# Designing a nanobody against a Bacillaceae DUF3221 protein

The target is a DUF3221 domain-containing protein from Bacillaceae.

Target sequence: MEGIILEVTENKILLSENLSLDKYEDIKDKSISEIQEEERGIPLISLAYDNTEELSKGDEVKEWIDGDVFASYPEQAKAKKIQFKK

Starting nanobody (both chains are numbered sequentially): EVQLQASGGGFVQPGGSLRLSCAASGYTISQFHVGWFRQAPGKEREFVSAITAYEGGDTYYADSVKGRFTISRDNSKNTVYLQMNSLRAEDTATYYCAPVRLRGGSWGPFDYKYWGQGTQVTVSS

Folding the sequences together gives this model.
Amino acid sequence: MEGIILEVTENKILLSENLSLDKYEDIKDKSISEIQEEERGIPLISLAYDNTEELSKGDEVKEWIDGDVFASYPEQAKAKKIQFKK
Amino acid sequence: EVQLQASGGGFVQPGGSLRLSCAASGYTISQFHVGWFRQAPGKEREFVSAITAYEGGDTYYADSVKGRFTISRDNSKNTVYLQMNSLRAEDTATYYCAPVRLRGGSWGPFDYKYWGQGTQVTVSS
């Protein structure tokens, strides 16, 4: 899957799949609560991932899920691998 | 782990109505986008309707059911409903509810090999 990183912590990233750069610019400064309440149709997934030190908000990445996805909104899963999109 | 249980099916004459229920066990149903799907014997499972987890609960319908079916959510009962009015023979199917996601502009299920038994709706004169 491909997407843009909206938030990074030590052990998690929040990612939106297939988000256009124009839409990212519109929402990048909004909190998750604001996005959930105001921005219809924005897919959100929270990925557990240990190697977040080189990842930043706004990075375009490819990601691979490890195991099952919990089907909430935001979705929740473990990331097997995250690569910068070049 | 997230398994939604559909119920409320039955036998009804053309033009009749039924209300289906979709319940969650161990989870708050408003955490999920919830969709209804149906499958007639020998046919592919098809999308029927969805309600979003977003505040306000946006609703979506397949063209074949638009204007006849209404999806709703009652958080006090932890249940999503599908009100089916003006039923037709082609609505005969097993109906399933499941968590859904938006991908490429279309609502689809997560990869669930264990949809549960569903609930049978039979429309026949």
């Amino acid at each position: 899957m491909e997407g843009i990183i909206l938030e990074v912590t030590e052990n998690k990233i929040l990612l939106s799949e297939n988000l256009s750069l124009d839409k990212y610019e519109d929402i990048k400064d909004k909190s998750i609560s604001e996005i959930q309440e105001e921005e219809r149709g924005i897919p959100l997934i929270s990925l557990a991932y240990d190697n977040t030190e080189e990842l930043s908000k706004g990075d375009e990445v490819k990601e691979w899920i490890d195991g099952d996805v919990f089907a909430s909104y935001p979705e929740q899963a473990k990331a097997k691998k995250i690569q910068f999109k070049k | 782990e997230v398994q939604l249980q559909a119920s409320g099916g039955g036998f009804v004459q053309p033009g009749g109505s039924l209300r289906l229920s979709c319940a969650a066990s161990g989870y708050t149903i408003s955490q999920f986008h919830v969709g209804w799907f149906r499958q007639a014997p020998g046919k592919e499972r098809e999308f029927v309707s969805a309600i979003t987890a977003y505040e306000g609960g946006d609703t979506y319908y397949a063209d074949s059911v638009k204007g006849r079916f209404t999806i709703s959510r009652d958080n006090s009962k932890n249940t999503v409903y599908l009100q089916m009015n003006s039923l037709r023979a082609e609505d005969t199917a097993t109906y399933y509810c499941a968590p859904v996601r938006l991908r490429g502009g279309s609502w689809g299920p997560f990869d669930y090999k264990y949809w549960g038994q569903g609930t049978q709706v039979t429309v026949s004169s």

Every structure and outcome here is a computed prediction, not an experimental measurement.

## G to H at position 56, D to W at position 58

Problem: How do these two CDR2 mutations change the starting nanobody's prospects?

Solution: The design outperforms it by far in silico and becomes the reference. The start has no reliable pose. Now H56 rests against target E37 and makes a backbone hydrogen bond to it, while W58 lies against target R40. Larger rings plausibly supply missing contact surface, though neither can be credited alone.

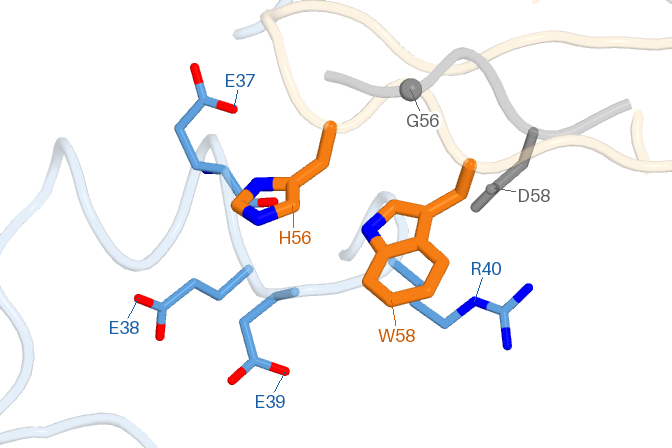
Positions 56 (G to H) and 58 (D to W) near target E37 to R40, with old side chains gray, new ones orange and the target blue. Each close-up shows one of several predicted models, with close polar atoms joined by dashes; the description keeps to bonds found in a majority of the models.

## Q to P at position 31, R to S at position 103

Problem: What follows from proline in CDR1 and serine in CDR3?

Solution: The pair is predicted to be severely damaging, and no dependable pose remains. In the reference, Q31 bonds backbone to backbone with target Y73, and R103 forms salt bridges with target E17 and E75. Proline may distort that backbone, and serine has no charge.

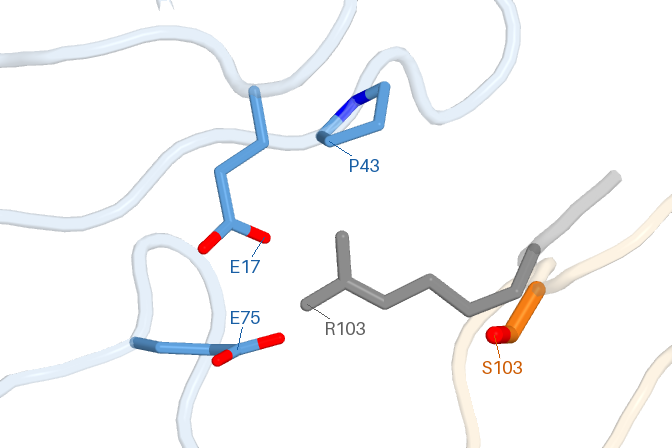
R to S at position 103, overlaid on the earlier pose near target E17 and E75.

## Q to H at position 31, R to K at position 101

Problem: Can CDR1 take a ring while CDR3 swaps one base for another?

Solution: This design underperforms in silico. H31 keeps the backbone bond to target Y73, and K101 keeps the salt bridge to target E75. However, binder R103 loses its bridge to target E17, which may explain the decline.

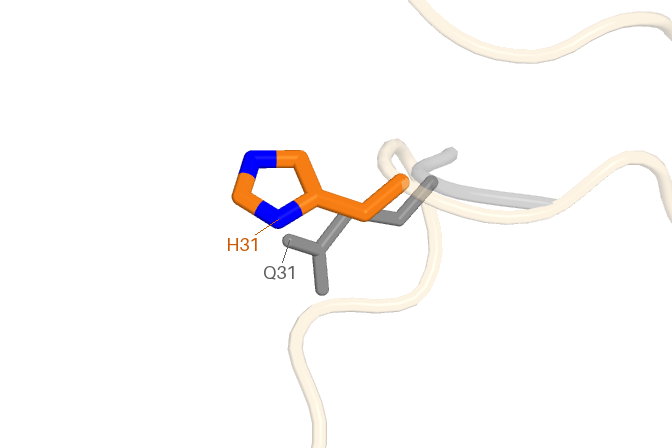
Q to H at position 31, with no target residue near enough to draw.

## H to G at position 56, Y to S at position 112

Problem: What happens when CDR2 and CDR3 each give up a ring?

Solution: The design falls far below the reference in silico. G56 loses histidine's contacts with target E37, while position 112 has no stable contact either way. The pose shifts, moving binder Q31's backbone bond from target Y73 to A71. This suggests that H56 helps fix the orientation.

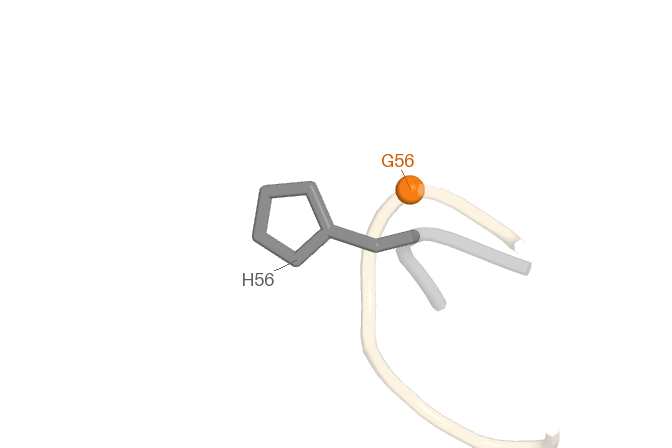
H to G at position 56, with the old binder overlaid on the new pose and no target residue in range.

## F to I at position 32, H to V at position 33

Problem: Can branched side chains stand in for two CDR1 rings?

Solution: The swap is predicted to be highly damaging, leaving the pose uncertain. F32 covers target F70, A71 and S72, and H33 meets target Y73. Smaller, branched residues probably cannot reproduce those flat surfaces.

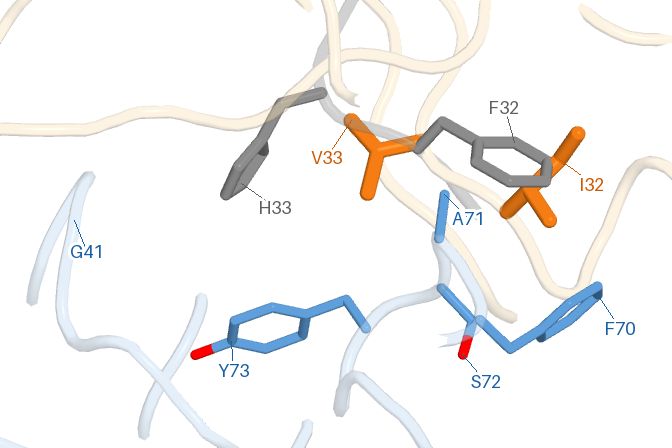
Positions 32 (F to I) and 33 (H to V) beside target F70 to Y73.

## A to H at position 53, F to W at position 110

Problem: How does extra bulk in CDR2 and CDR3 fare?

Solution: It underperforms badly in silico, without a credible pose. A53 sits against target Y73, and F110 against target A71 and E75. Either larger ring could crowd an already close fit.

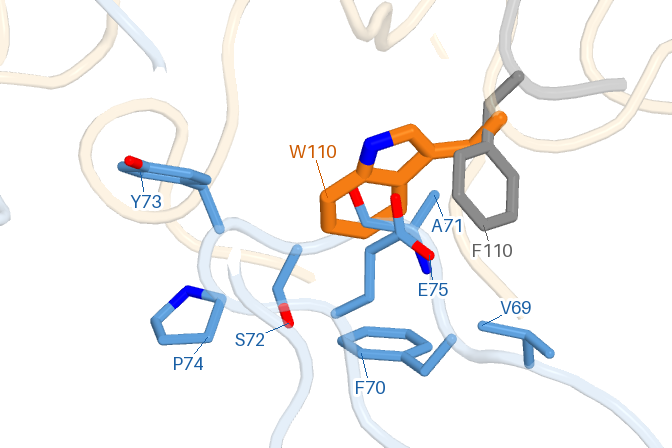
F to W at position 110, overlaid on the earlier pose near target V69 to E75.

## W to D at position 58, F to K at position 110

Problem: What if charges replace aromatics in CDR2 and CDR3?

Solution: The predicted damage is large, and the pose becomes unreliable. Both W58's ring against target R40 and F110's against target A71 and E75 are removed. The new charges could in principle pair with R40 and E75, but apparently do not compensate.

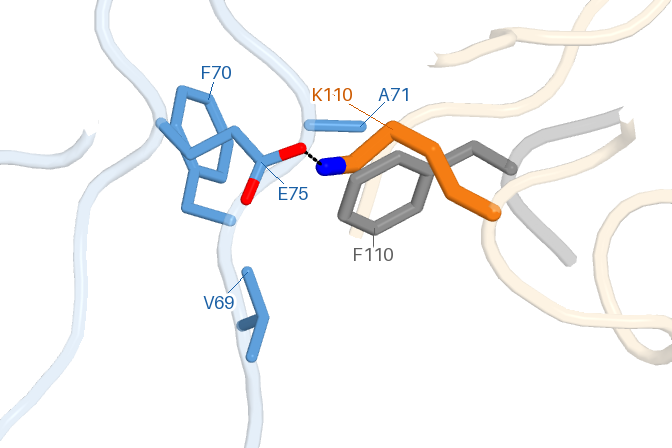
F to K at position 110 near target V69, F70, A71 and E75.

## L to S at position 102, F to G at position 110

Problem: How does CDR3 respond to two smaller residues?

Solution: The design underperforms heavily in silico and finds no convincing pose. L102 only grazes target R40, G41 and P43, so losing F110's contact with target A71 and E75 seems the likelier cause. Glycine may also loosen the loop.

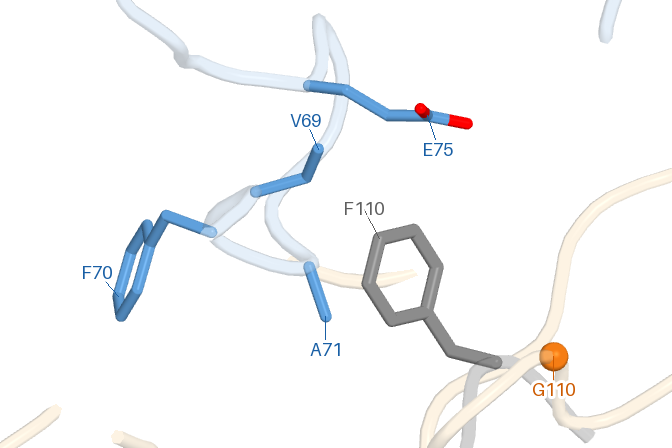
F to G at position 110, overlaid on the earlier pose near target A71 and E75.

## H to Y at position 33, R to I at position 103

Problem: What do tyrosine in CDR1 and isoleucine in CDR3 bring?

Solution: Together they are predicted to be very damaging. Y33 keeps the contact with target Y73 and adds target Q36, but I103 makes no lasting contact. Losing the salt bridges to target E17 and E75 probably outweighs the added packing.

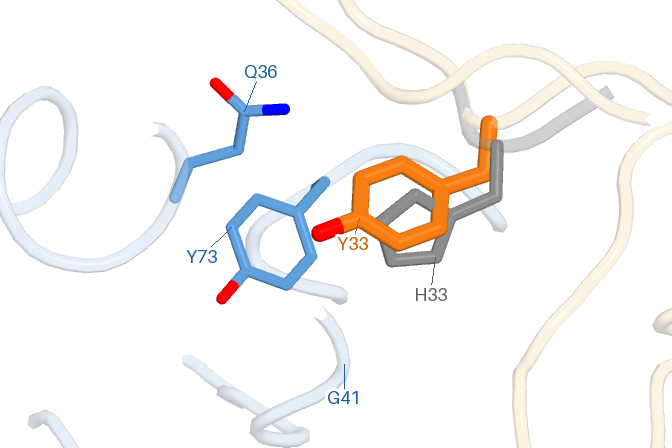
H to Y at position 33 near target Q36, G41 and Y73.

## Y to F at position 27, Q to W at position 31

Problem: What comes of making CDR1 more hydrophobic?

Solution: The result underperforms in silico. W31 preserves the backbone bond to target Y73, but F27 loses tyrosine's contact with target F70. Binder E55 also approaches target E37, bringing two negative charges together. Either effect could contribute.

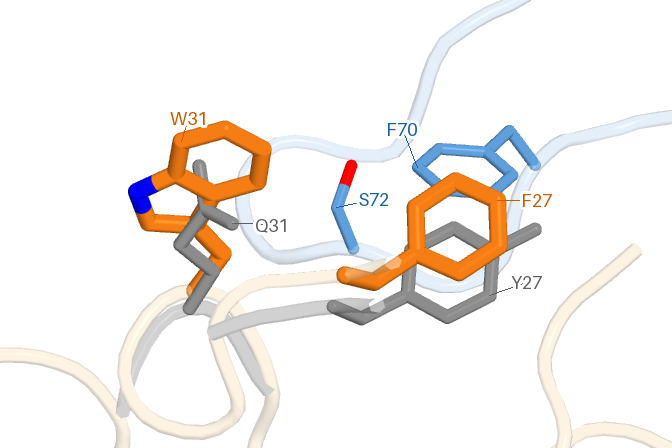
Positions 27 (Y to F) and 31 (Q to W) near target F70 and S72.

## H to K at position 56, R to L at position 103

Problem: What if CDR2 gains a positive charge as CDR3 loses one?

Solution: The exchange is predicted to be strongly damaging, with no trustworthy pose. Lysine might seem suited to target E37, but it lacks the ring that H56 rests there. Leucine cannot replace R103's bridges to target E17 and E75.

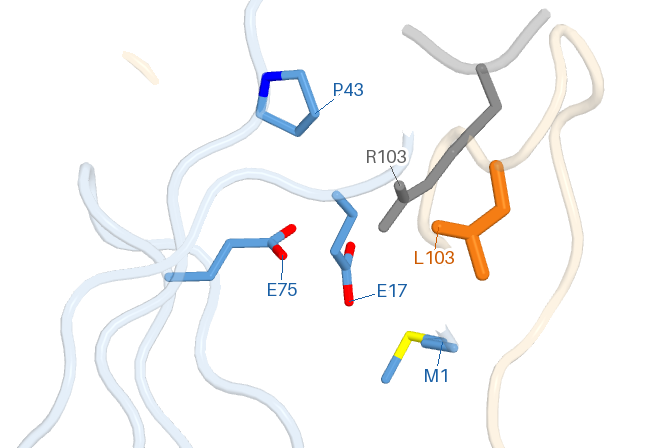
R to L at position 103 near target E17, P43 and E75.

## Y to H at position 54, Y to S at position 114

Problem: What is the effect of replacing tyrosines in CDR2 and CDR3?

Solution: The change is predicted to be advantageous, and this design becomes the reference. H54 still touches target Q36 and hydrogen-bonds to the backbone of target Y73, though it no longer packs against that residue. Position 114 stays out of steady contact. Binder L102 settles against target R40, while H56 loses its packing with target E37. These contacts do not clearly explain the gain.

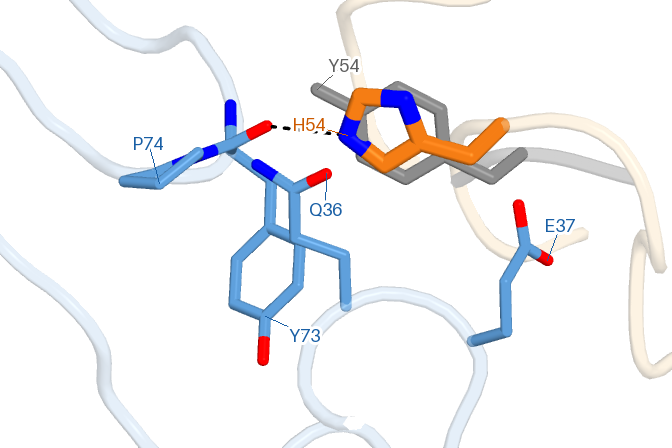
Y to H at position 54 near target Q36, E37 and Y73.

## H to R at position 54, R to K at position 103

Problem: How do arginine in CDR2 and lysine in CDR3 compare with the new reference?

Solution: They underperform it by a wide margin in silico, and the pose is unresolved. Arginine may be too long for H54's place between target Q36 and Y73. R103 only brushes target E17 in this reference, so lysine's part is hard to judge.

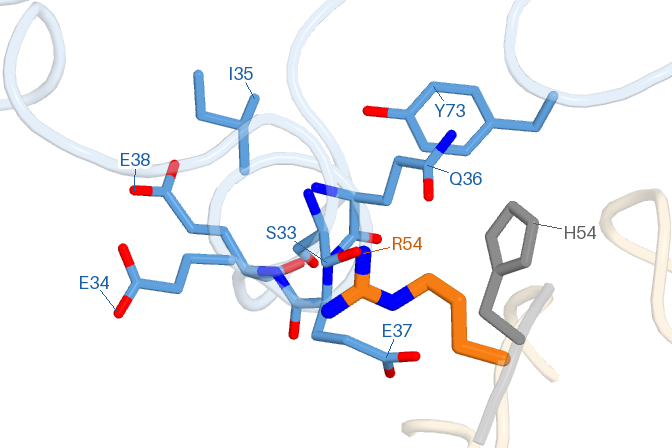
H to R at position 54, overlaid on the earlier pose near target Q36, E37 and Y73.

## H to L at position 33, R to N at position 103

Problem: Can leucine serve in CDR1 alongside asparagine in CDR3?

Solution: Heavy damage is predicted, and no pose is dependable. Leucine removes the ring that meets target Y73, and asparagine removes the charge near target E17. Both losses may matter.

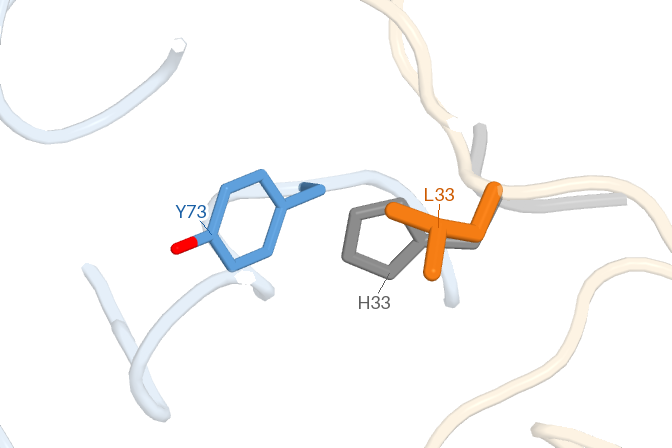
H to L at position 33, overlaid on the earlier pose beside target Y73.

## Y to D at position 27, F to I at position 110

Problem: What do an acid in CDR1 and a branched residue in CDR3 do?

Solution: The design underperforms sharply in silico and lacks a reliable pose. Aspartate is a poor substitute for Y27 against target F70. Isoleucine stays hydrophobic but may not match F110's shape against target A71 and E75.

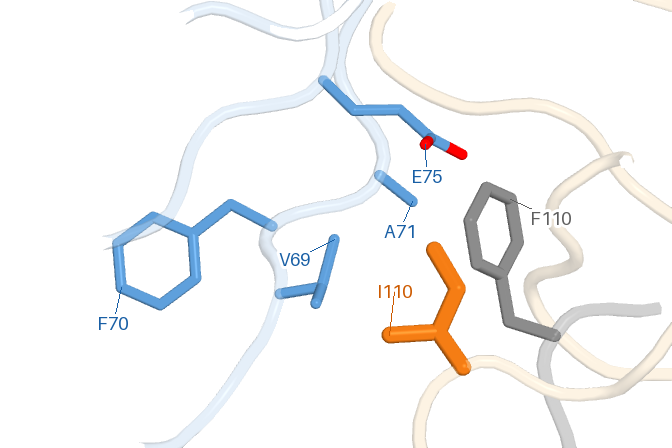
F to I at position 110 near target V69, F70, A71 and E75.

## W to D at position 58, R to N at position 103

Problem: How does aspartate in CDR2 combine with asparagine in CDR3?

Solution: The combination is predicted to be seriously damaging. D58 gains packing and a salt bridge with target R40, but loses W58's hydrogen bond to the target E37 backbone and its packing on target E39. N103 makes no stable contact. Binder H56 regains packing on target E37 as L102 leaves R40. A new salt bridge does not guarantee a better design.

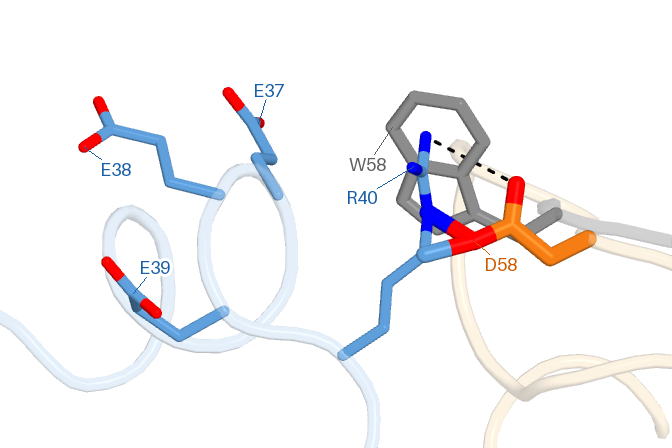
W to D at position 58 near target E37 to R40.

## P to A at position 109, Y to S at position 112

Problem: What happens when CDR3 gives up a proline and a tyrosine?

Solution: This design outperforms the reference in silico and replaces it. Neither position holds a steady target contact, before or after. Elsewhere, binder H54 gains a hydrogen bond to target Q36 and W58 gains packing on target E38, while L102 leaves target R40. The benefit may be indirect, through loop shape. S112 also appeared with G56, which points to glycine as the likelier problem there.

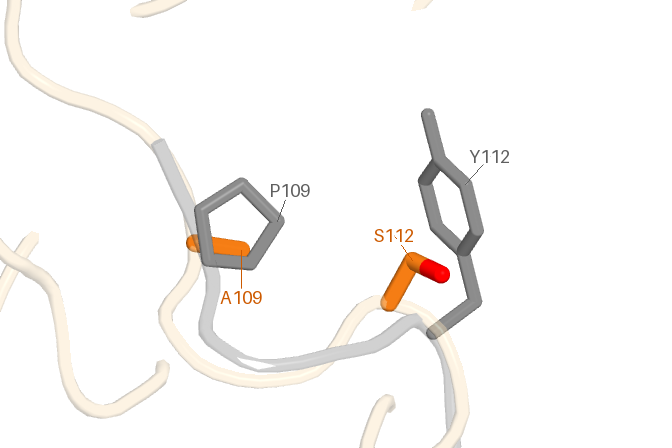
Positions 109 (P to A) and 112 (Y to S), with no target residue near enough to draw.

## F to H at position 32, H to N at position 56

Problem: How do polar substitutions in CDR1 and CDR2 fare?

Solution: They are predicted to be deeply damaging, and the pose is lost. Histidine may be too polar for F32's seat on target F70, A71 and S72. Asparagine could in principle keep H56's backbone bond to target E37, but perhaps not its geometry.

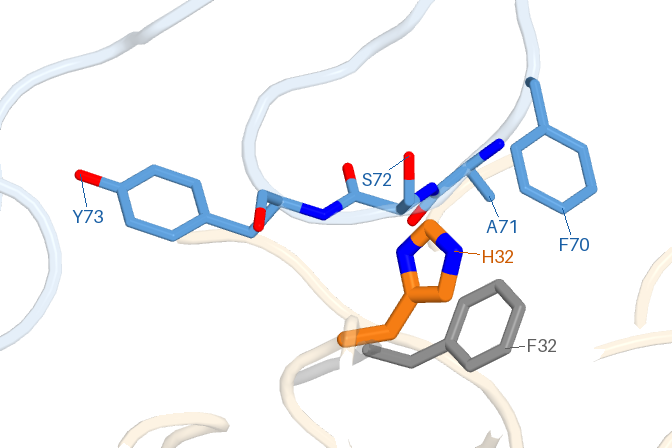
F to H at position 32, overlaid on the earlier pose near target F70 to Y73.

## Q to L at position 31, H to S at position 54

Problem: What results from leucine in CDR1 and serine in CDR2?

Solution: The design underperforms greatly in silico. L31 retains the backbone bond to target Y73. S54 touches target E37 but loses H54's hydrogen bonds to target Q36 and Y73, probably through shorter reach. Binder P99 also loses contact with target A71.

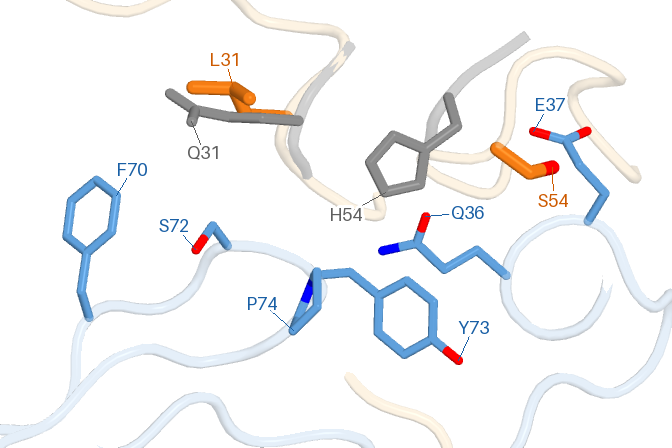
Positions 31 (Q to L) and 54 (H to S) near target Q36, E37 and Y73.

## What the predictions favor

The best design carries H54, H56, W58, A109, S112 and S114. It far outperforms the start in silico, with a confidently modelled interface.

Final sequence: EVQLQASGGGFVQPGGSLRLSCAASGYTISQFHVGWFRQAPGKEREFVSAITAHEHGWTYYADSVKGRFTISRDNSKNTVYLQMNSLRAEDTATYYCAPVRLRGGSWGAFDSKSWGQGTQVTVSS

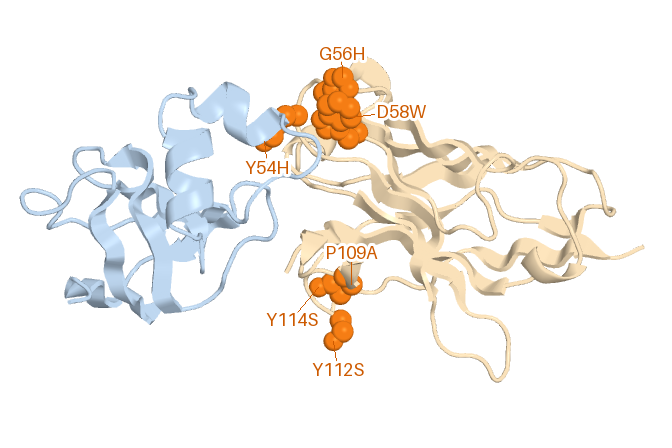
The final complex, with the target pale blue, the binder pale orange and mutated side chains as orange spheres.

Mutations came in pairs, so individual preferences are inferences. Against the target loop from V69 to Y73, the predictions favor rings at binder Y27, F32, H33 and F110, a small A53, and Q31 bonding through its backbone. Along target Q36 to E39, they favor hydrogen-bonding rings at binder H54, H56 and W58, supported by framework Y60. Target E75 and E17 are best met by binder R101 and R103.

The predictions disfavor trading contact rings for charged or aliphatic residues, enlarging A53 and F110 together, or replacing R103. Apart from Y to H at position 54, the gains after the first design involve only CDR3 positions without steady target contacts, so those appear to offer the most room for change.